# Substitutions in a minibinder against serine acetyltransferase

The target is serine acetyltransferase from Bacteroidia.

Target sequence: MHTKEDKYIRFIRLYCKLFSWRVTKPIAKTLYWLNRLVFSCDIPCSVKIGKNLHLPHFGLGVVVHPRTIIGNNVKIYQQVTIGVRKPGISSTISIGNDVILGAGCKILGCGEMSIGNNVKVGANSVVLHSVPDNVTVTGIPAKIVEK

Starting binder: PIEIVIEALEILIELIQNQDSNIQVIIIIKILIIIVKKLLKSDIDEEDKKKLEKLLEKLEKLEEAFEEE

Structure prediction before any mutation:
Amino acid sequence: MHTKEDKYIRFIRLYCKLFSWRVTKPIAKTLYWLNRLVFSCDIPCSVKIGKNLHLPHFGLGVVVHPRTIIGNNVKIYQQVTIGVRKPGISSTISIGNDVILGAGCKILGCGEMSIGNNVKVGANSVVLHSVPDNVTVTGIPAKIVEK
Amino acid sequence: PIEIVIEALEILIELIQNQDSNIQVIIIIKILIIIVKKLLKSDIDEEDKKKLEKLLEKLEKLEEAFEEE
Repeated sequence: MHTKEDKYIRFIRLYCKLFSWRVTKPIAKTLYWLNRLVFSCDIPCSVKIGKNLHLPHFGLGVVVHPRTIIGNNVKIYQQVTIGVRKPGISSTISIGNDVILGAGCKILGCGEMSIGNNVKVGANSVVLHSVPDNVTVTGIPAKIVEK
Repeated sequence: PIEIVIEALEILIELIQNQDSNIQVIIIIKILIIIVKKLLKSDIDEEDKKKLEKLLEKLEKLEEAFEEE
């Protein structure tokens, strides 16, 4: 078996899929709220999730902005926030492929924001701007760290 | 899409049974029982009905087990 998706991730995909149909949208929202109550993980039904997402600790304390697109092979550690800095500005946050979001980091968009492919975001870092491919960023505010 | 709803419920119930007992989990089990009972009253085929009846039995056993603690 090449890859078997974790059952928790499968559950999240299913309630996101149910959200796409008008008839099942109320059920999707209920499952989303049950997910928050059981696991304290806030991944809205509208989030687009690529292949092979990993959520250590059932995504404990993870909060994801509704207009988020997550690429393939992404790992999101506990207590990560993918959010926005300014209310009233329509924001879309894109997470590339092969990304690691370290525990407790904050990705805070303002308008269109992207985290590139093969990026590592250090634990407890605060990312305020788009990040290019193939870098590691750490700190508050997060800066590129080359080694 | 009732088949997708049933699969999502099956997975959630499996994940819940592996949780430690606490008041929040018991409340969620009671909510799930209500949801499954409502689905059983809807116009569904016999295969889906059997799956939902099995889930209801599992939920009721979990409710009893968690409340006995």

All structures and binding effects here are computed, and only experiments could confirm them.

1. Where does P1E+L15R land relative to the baseline, our starting binder? P1 rests on target W21, and L15, in the binder's first helix, lies against target Y8 and F39. Result: far below it in predicted binding. E1 only grazes target L18 and W21, while R15 meets V38 and F39 but loses Y8. Putting charges against these greasy surfaces is probably costly.

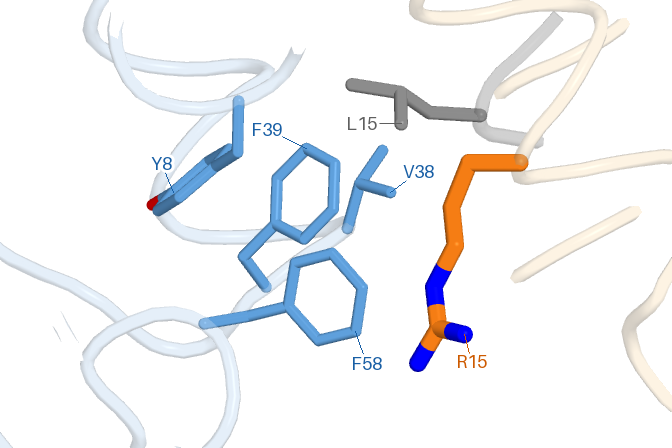
L15R near target Y8, V38, F39 and F58, with the old side chain gray, the new one orange and target residues blue. In every panel, a dashed line is a polar contact in that particular model; the text goes by what most predictions agree on, which may be fewer bonds.

2. Does E7L+L12N+L15I weaken the interaction? E7 forms a salt bridge with target R10 and touches L14, L12 sits against target F11 and L34, and L15 meets target Y8 and F39. Result: yes, the predicted interaction weakens sharply. The binder has no reliable placement, so new contacts cannot be read. Losing a charge pair and putting a polar amide among hydrophobic residues could both contribute.

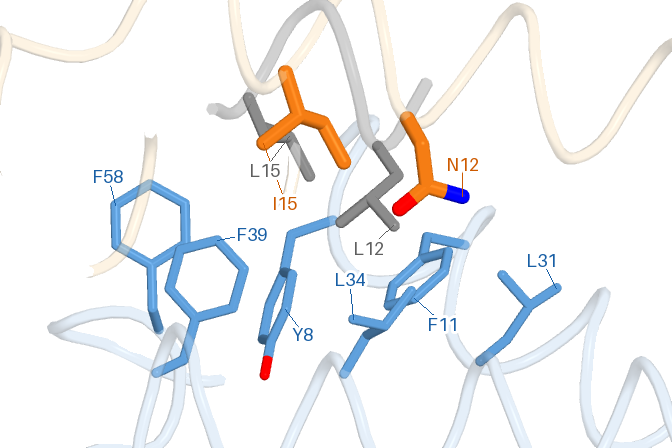
L12N and L15I with target Y8, F11, L34 and F39.

3. Would ordering L15N+Q19L give me a better binder? L15 contacts target Y8 and F39, and Q19, in the loop after the first helix, leans on target V38. Result: no, a much worse one is predicted. Its position on the target is uncertain. Asparagine is shorter and more polar than leucine, so it likely covers the aromatic rings poorly.

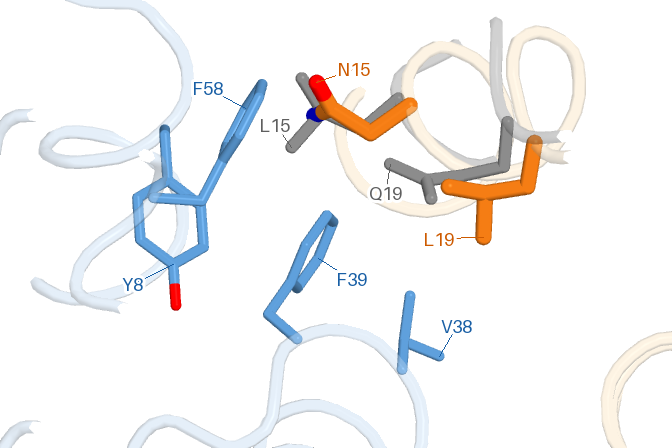
L15N and Q19L with target Y8, V38, F39 and F58.

4. Is complex formation favoured or disfavoured by E7R+L32F? E7 pairs with target R10, and L32, in the binder's second helix, touches target L34. Result: strongly disfavoured in the prediction. No dependable complex emerges. Arginine would face a like charge where glutamate had an opposite one, and the phenylalanine ring may add crowding.

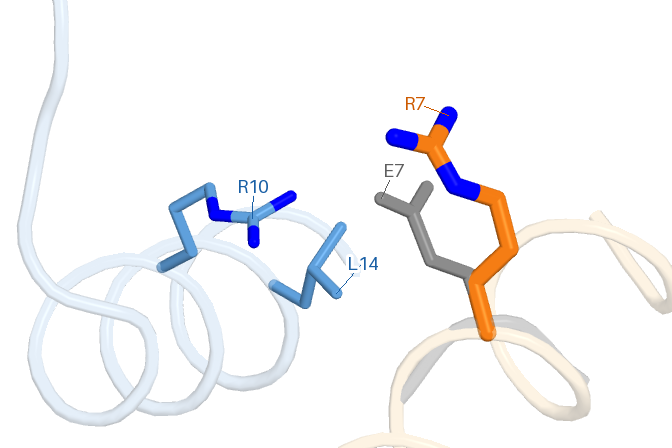
E7R beside target R10 and L14.

5. Does V5L+A8F+I16M enhance binding? All sit in the first helix, with V5 against target L18 and I27, A8 against target L14, and I16 against target V38. Result: no, it greatly reduces predicted binding. The model cannot seat the binder with any certainty. These side chains stay hydrophobic, so shape is the likelier problem, especially with a ring replacing alanine's methyl group.

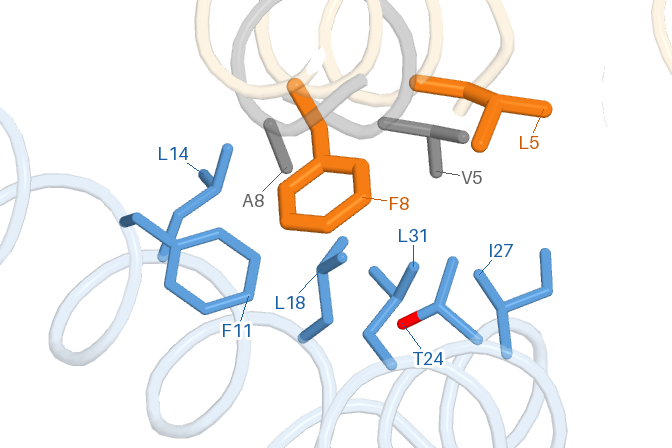
A8F and V5L among target F11, L14, L18 and I27.

6. Does E7L+A8M+I16F weaken binding? E7 holds the salt bridge to target R10, A8 faces target L14, and I16 touches target V38. Result: yes, predicted binding falls steeply. The binding arrangement is again unresolved. Position 8 may have little spare room, although the missing salt bridge or the ring at 16 could also explain the drop.

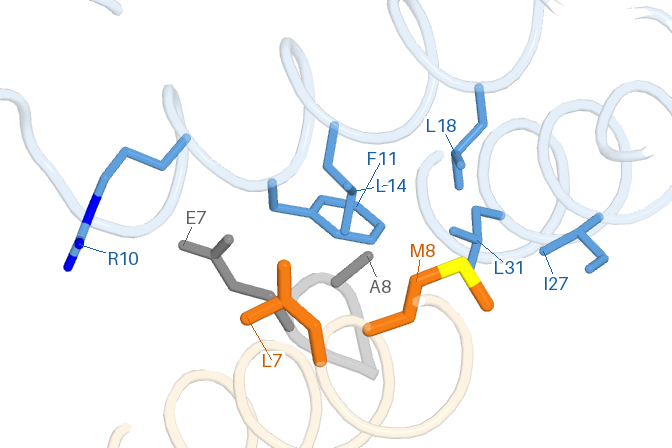
A8M and E7L near target R10, F11, L14 and L18.

7. Where does I4K+L12V land relative to the baseline? I4 nestles among target L14, K17, L18 and W21, while L12 spans target F11 and L34. Result: far below it, by prediction. K4 retains only target L14 and W21, V12 retains only F11, and binder I16 and I31 lose their contacts too. Lysine brings positive charge near target K17, and valine is probably too short to span the gap.

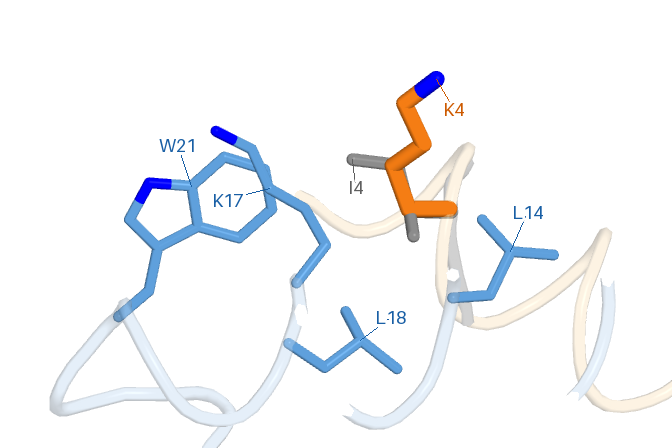
I4K with target L14, K17, L18 and W21.

8. Does V5E+E14K weaken the interaction? V5 lies against target L18 and I27, and binder E14 makes a salt bridge with target K7. Result: yes, the computed interaction is much weaker. No trustworthy binding geometry is found. Either change could be responsible, since one puts a carboxylate on a nonpolar patch and the other turns attraction into likely repulsion.

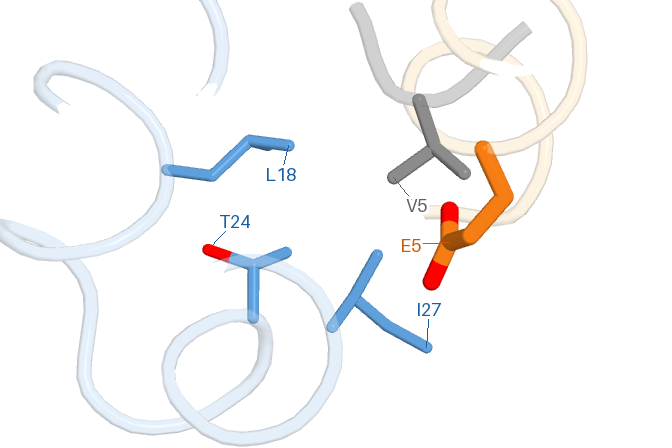
V5E facing target L18, T24 and I27.

9. Would ordering E7I+L15Y give me a better binder? E7 contacts target R10 and L14, and L15 contacts target Y8 and F39. Result: no, the prediction is for a far worse one. Where it would dock is unclear. Isoleucine cannot pair with arginine's charge, and tyrosine may be too bulky for the space leucine fills.

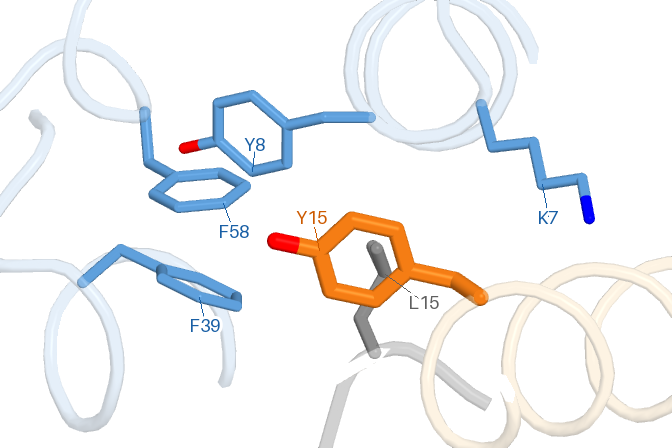
L15Y near target K7, Y8, F39 and F58.

10. Is complex formation favoured or disfavoured by N22S+I35M? N22 is a loop residue with no lasting hold on the target, and I35, in the second helix, just brushes target T30. Result: favoured in the prediction, so both substitutions enter the baseline. S22 stays out of the interface, while M35 settles against target T30. Methionine's longer, flexible chain plausibly closes a gap, though serine could help by altering the loop.

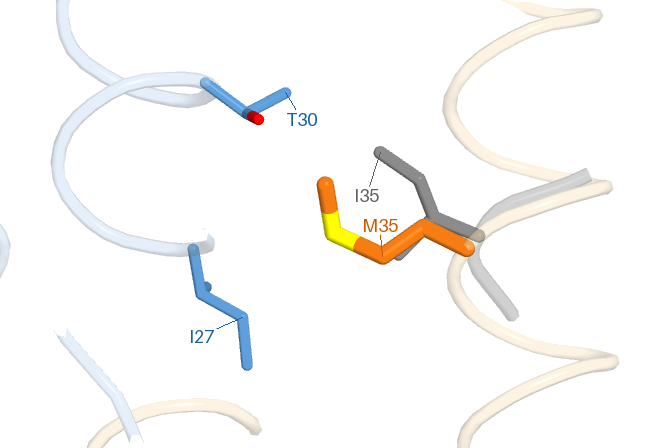
I35M beside target I27 and T30.

11. Does L12F+I16L enhance binding? L12 touches target F11 and L34, and I16, a helical turn along, touches target V38. Result: yes, it enhances predicted binding, and the pair is carried forward. F12 keeps both neighbours and adds target V38, while L16 holds the contact isoleucine had. The larger ring probably fills this hydrophobic space more completely, although leucine's greater preference for helices may also help.

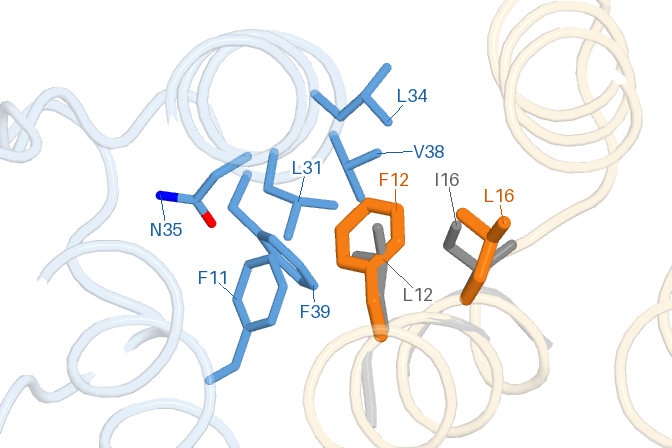
L12F and I16L with target F11, L34, V38 and F39.

12. Does I11F+F12L weaken binding? Binder I11 fits against target K7, R10 and F11, and binder F12 reaches target F11, L34 and V38. Result: yes, by a wide margin in the prediction. The binder cannot be placed reliably. Earlier baselines docked with leucine at 12, so suspicion falls mainly on the ring at 11, which may not fit where isoleucine did.

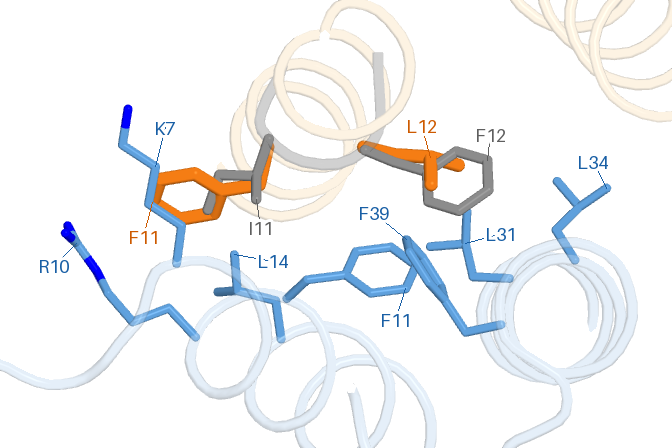
I11F and F12L among target K7, R10, F11 and L34.

13. Where does F12M+I28M land relative to the baseline? F12 spans target F11, L34 and V38, and I28, in the second helix, also meets target L34 and V38. Result: below it in predicted binding. M28 preserves its contacts, but M12 keeps only target F11. Binder A8 and M35 pick up target F11 and I27 respectively, apparently too little to replace the ring's broad surface.

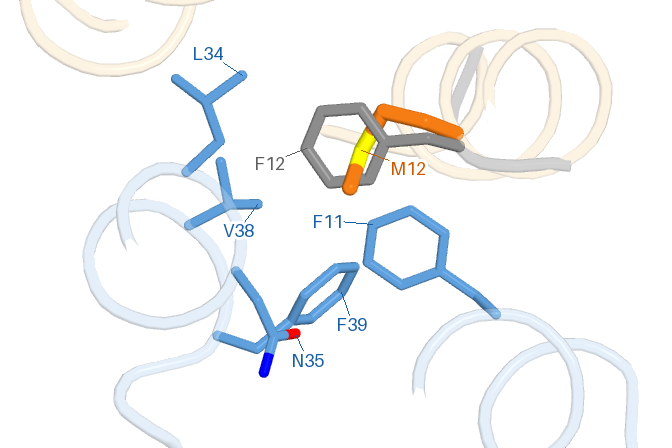
F12M with target F11, L34, V38 and F39.

14. Does L15G+I31L weaken the interaction? L15 lies on target Y8 and F39, and I31, in the second helix, on target L34. Result: yes, the modelled interaction weakens greatly. G15 hardly reaches target F39, and L31 has no stable partner. Binder L32 and M35 lose contacts too, though A8 and F12 gain some. Glycine likely leaves a cavity and may loosen the helix.

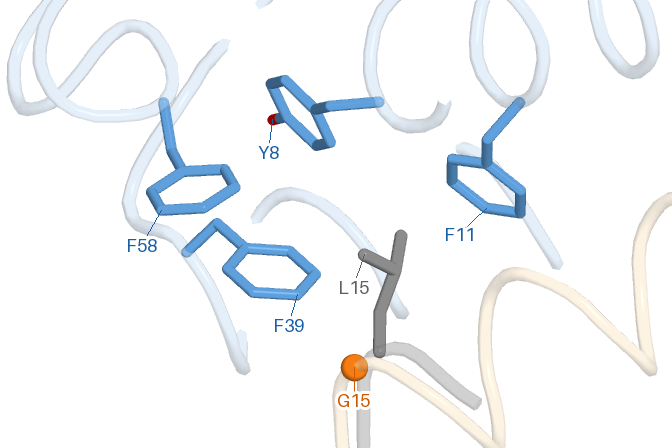
L15G near target Y8, F11, F39 and F58.

15. Would ordering L9I+L15Q give me a better binder? L9, in the first helix, only skims target L31, while L15 contacts target Y8 and F39. Result: no, a much worse binder is expected. I9 remains marginal, and Q15 keeps target F39 but loses Y8, with new contacts from binder F12 and L39 failing to compensate. The polar amide at 15 is the likelier cause.

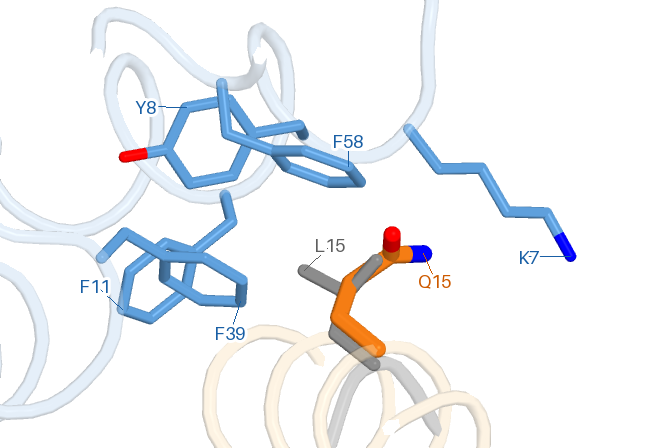
L15Q with target K7, Y8, F11 and F39.

16. Is complex formation favoured or disfavoured by P1S+F12M? P1 sits on target W21, and F12 touches target F11, L34 and V38. Result: disfavoured, according to the model. S1 makes only glancing contact with target L18 and W21, and M12 again keeps just F11, which binder A8 now also touches. The repeated loss suggests that methionine covers this site less well than phenylalanine, though losing proline may matter too.

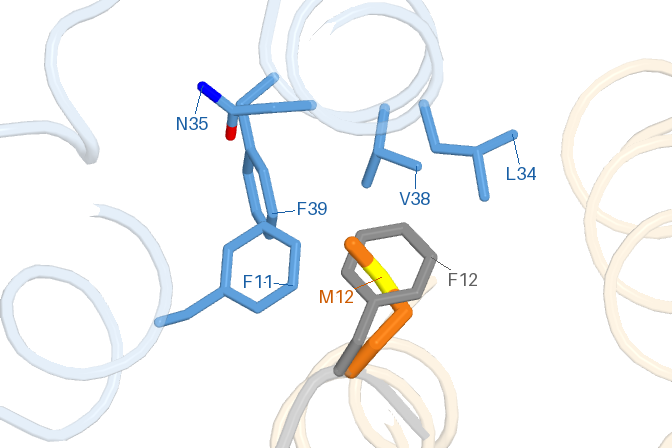
F12M beside target F11, L34, N35 and V38.

17. Does E7P+F12Y enhance binding? E7 pairs with target R10 and touches L14, while F12 meets target F11, L34 and V38. Result: no, predicted binding is greatly reduced. P7 scarcely contacts either partner. Y12 keeps target F11 and L34 and hydrogen bonds to the L34 backbone, but both it and binder L16 lose target V38. Proline removes the salt bridge and probably distorts the helix, so tyrosine's own effect is unclear.

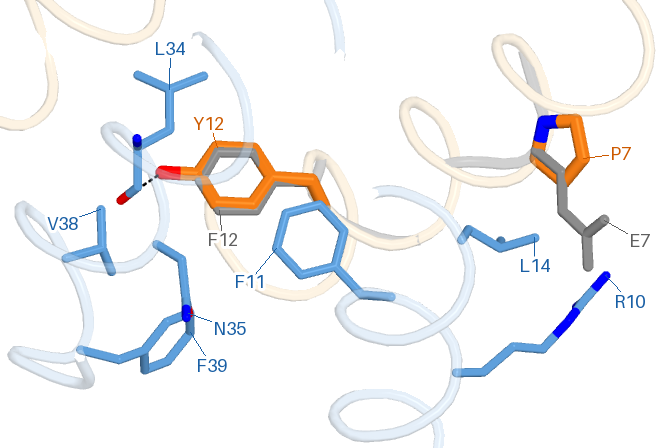
F12Y and E7P with target R10, F11, L14, L34 and V38.

18. Does I2M+I13T+I28A weaken binding? I2 and I13, in the first helix, make no persistent contact with the target, while I28 touches target L34 and V38. Result: no, it strengthens predicted binding, and this becomes the baseline. M2 and T13 stay off the interface, and A28 only grazes target L34, L37 and V38. Binder F12 gains target F39, L15 gains target F11, and Q19 shifts from target V38 to F39. Less bulk at 28 may let the first helix settle closer, but the credit cannot be separated.

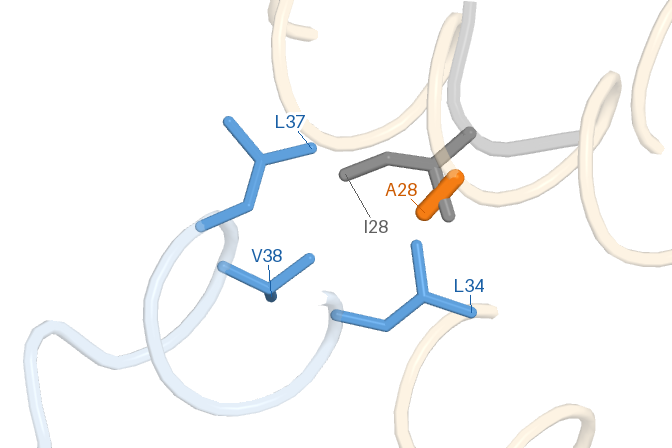
I28A facing target L34, L37 and V38.

19. Where does L16R+L32M+M35L land relative to the baseline? L16 touches target V38, L32 touches target L34, and M35 reaches target I27 and T30. Result: far below it in the prediction. R16 and M32 keep their partners, but L35 loses target T30, binder L15 loses target F11, and Q19 loses target F39. Leucine may be too short at 35, and arginine's charge may sit badly beside a valine.

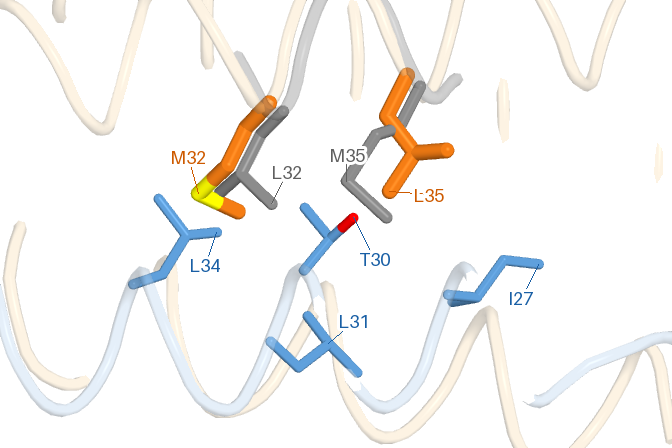
M35L and L32M with target I27, T30, L31 and L34.

The best design overall is variant 18, which carries I2M+L12F+I13T+I16L+N22S+I28A+I35M. It is predicted to bind far better than the starting binder, with a confidently modelled interface.

Final binder: PMEIVIEALEIFTELLQNQDSSIQVIIAIKILIIMVKKLLKSDIDEEDKKKLEKLLEKLEKLEEAFEEE

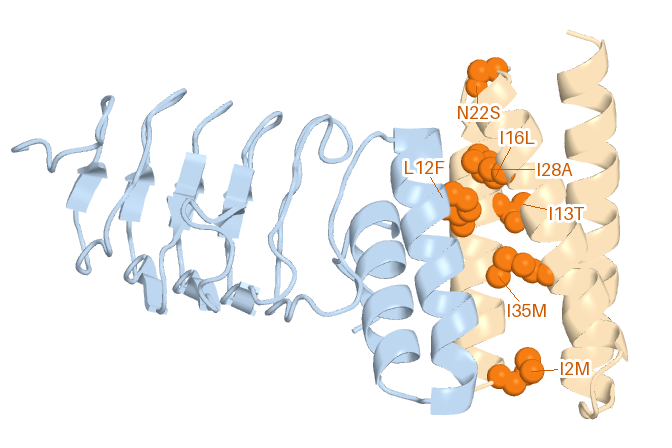
The whole final complex, with the target pale blue, the binder pale orange and side chains that differ from the start as orange spheres.

What does this target want from a binder? The predictions favour a closely fitted hydrophobic face, mostly on the first helix. At its centre, phenylalanine at binder position 12 spans target F11, L34, V38 and F39, and leucine at 15 covers target Y8, F11 and F39. Leucine at 16 rests on target V38. Earlier in the chain, P1, I4 and V5 cover the patch around target L18 and W21, while a small A8 and a branched I11 fit against target L14 and F11 respectively. Glutamates at 7 and 14 pair with target R10 and K7.

On the second helix, the predictions favour aliphatic I31 and L32 against target L34, and a long methionine at 35 to reach target I27 and T30. Alanine appears to be enough at 28.

They argue against charged or polar residues on the hydrophobic face, extra bulk at 8 or 11, smaller side chains at 12, and proline or glycine within the first helix. Every variant that replaces L15 or either glutamate fares far worse in the model. Because substitutions always come in groups, these preferences are inferences, firmest where the same pattern recurs.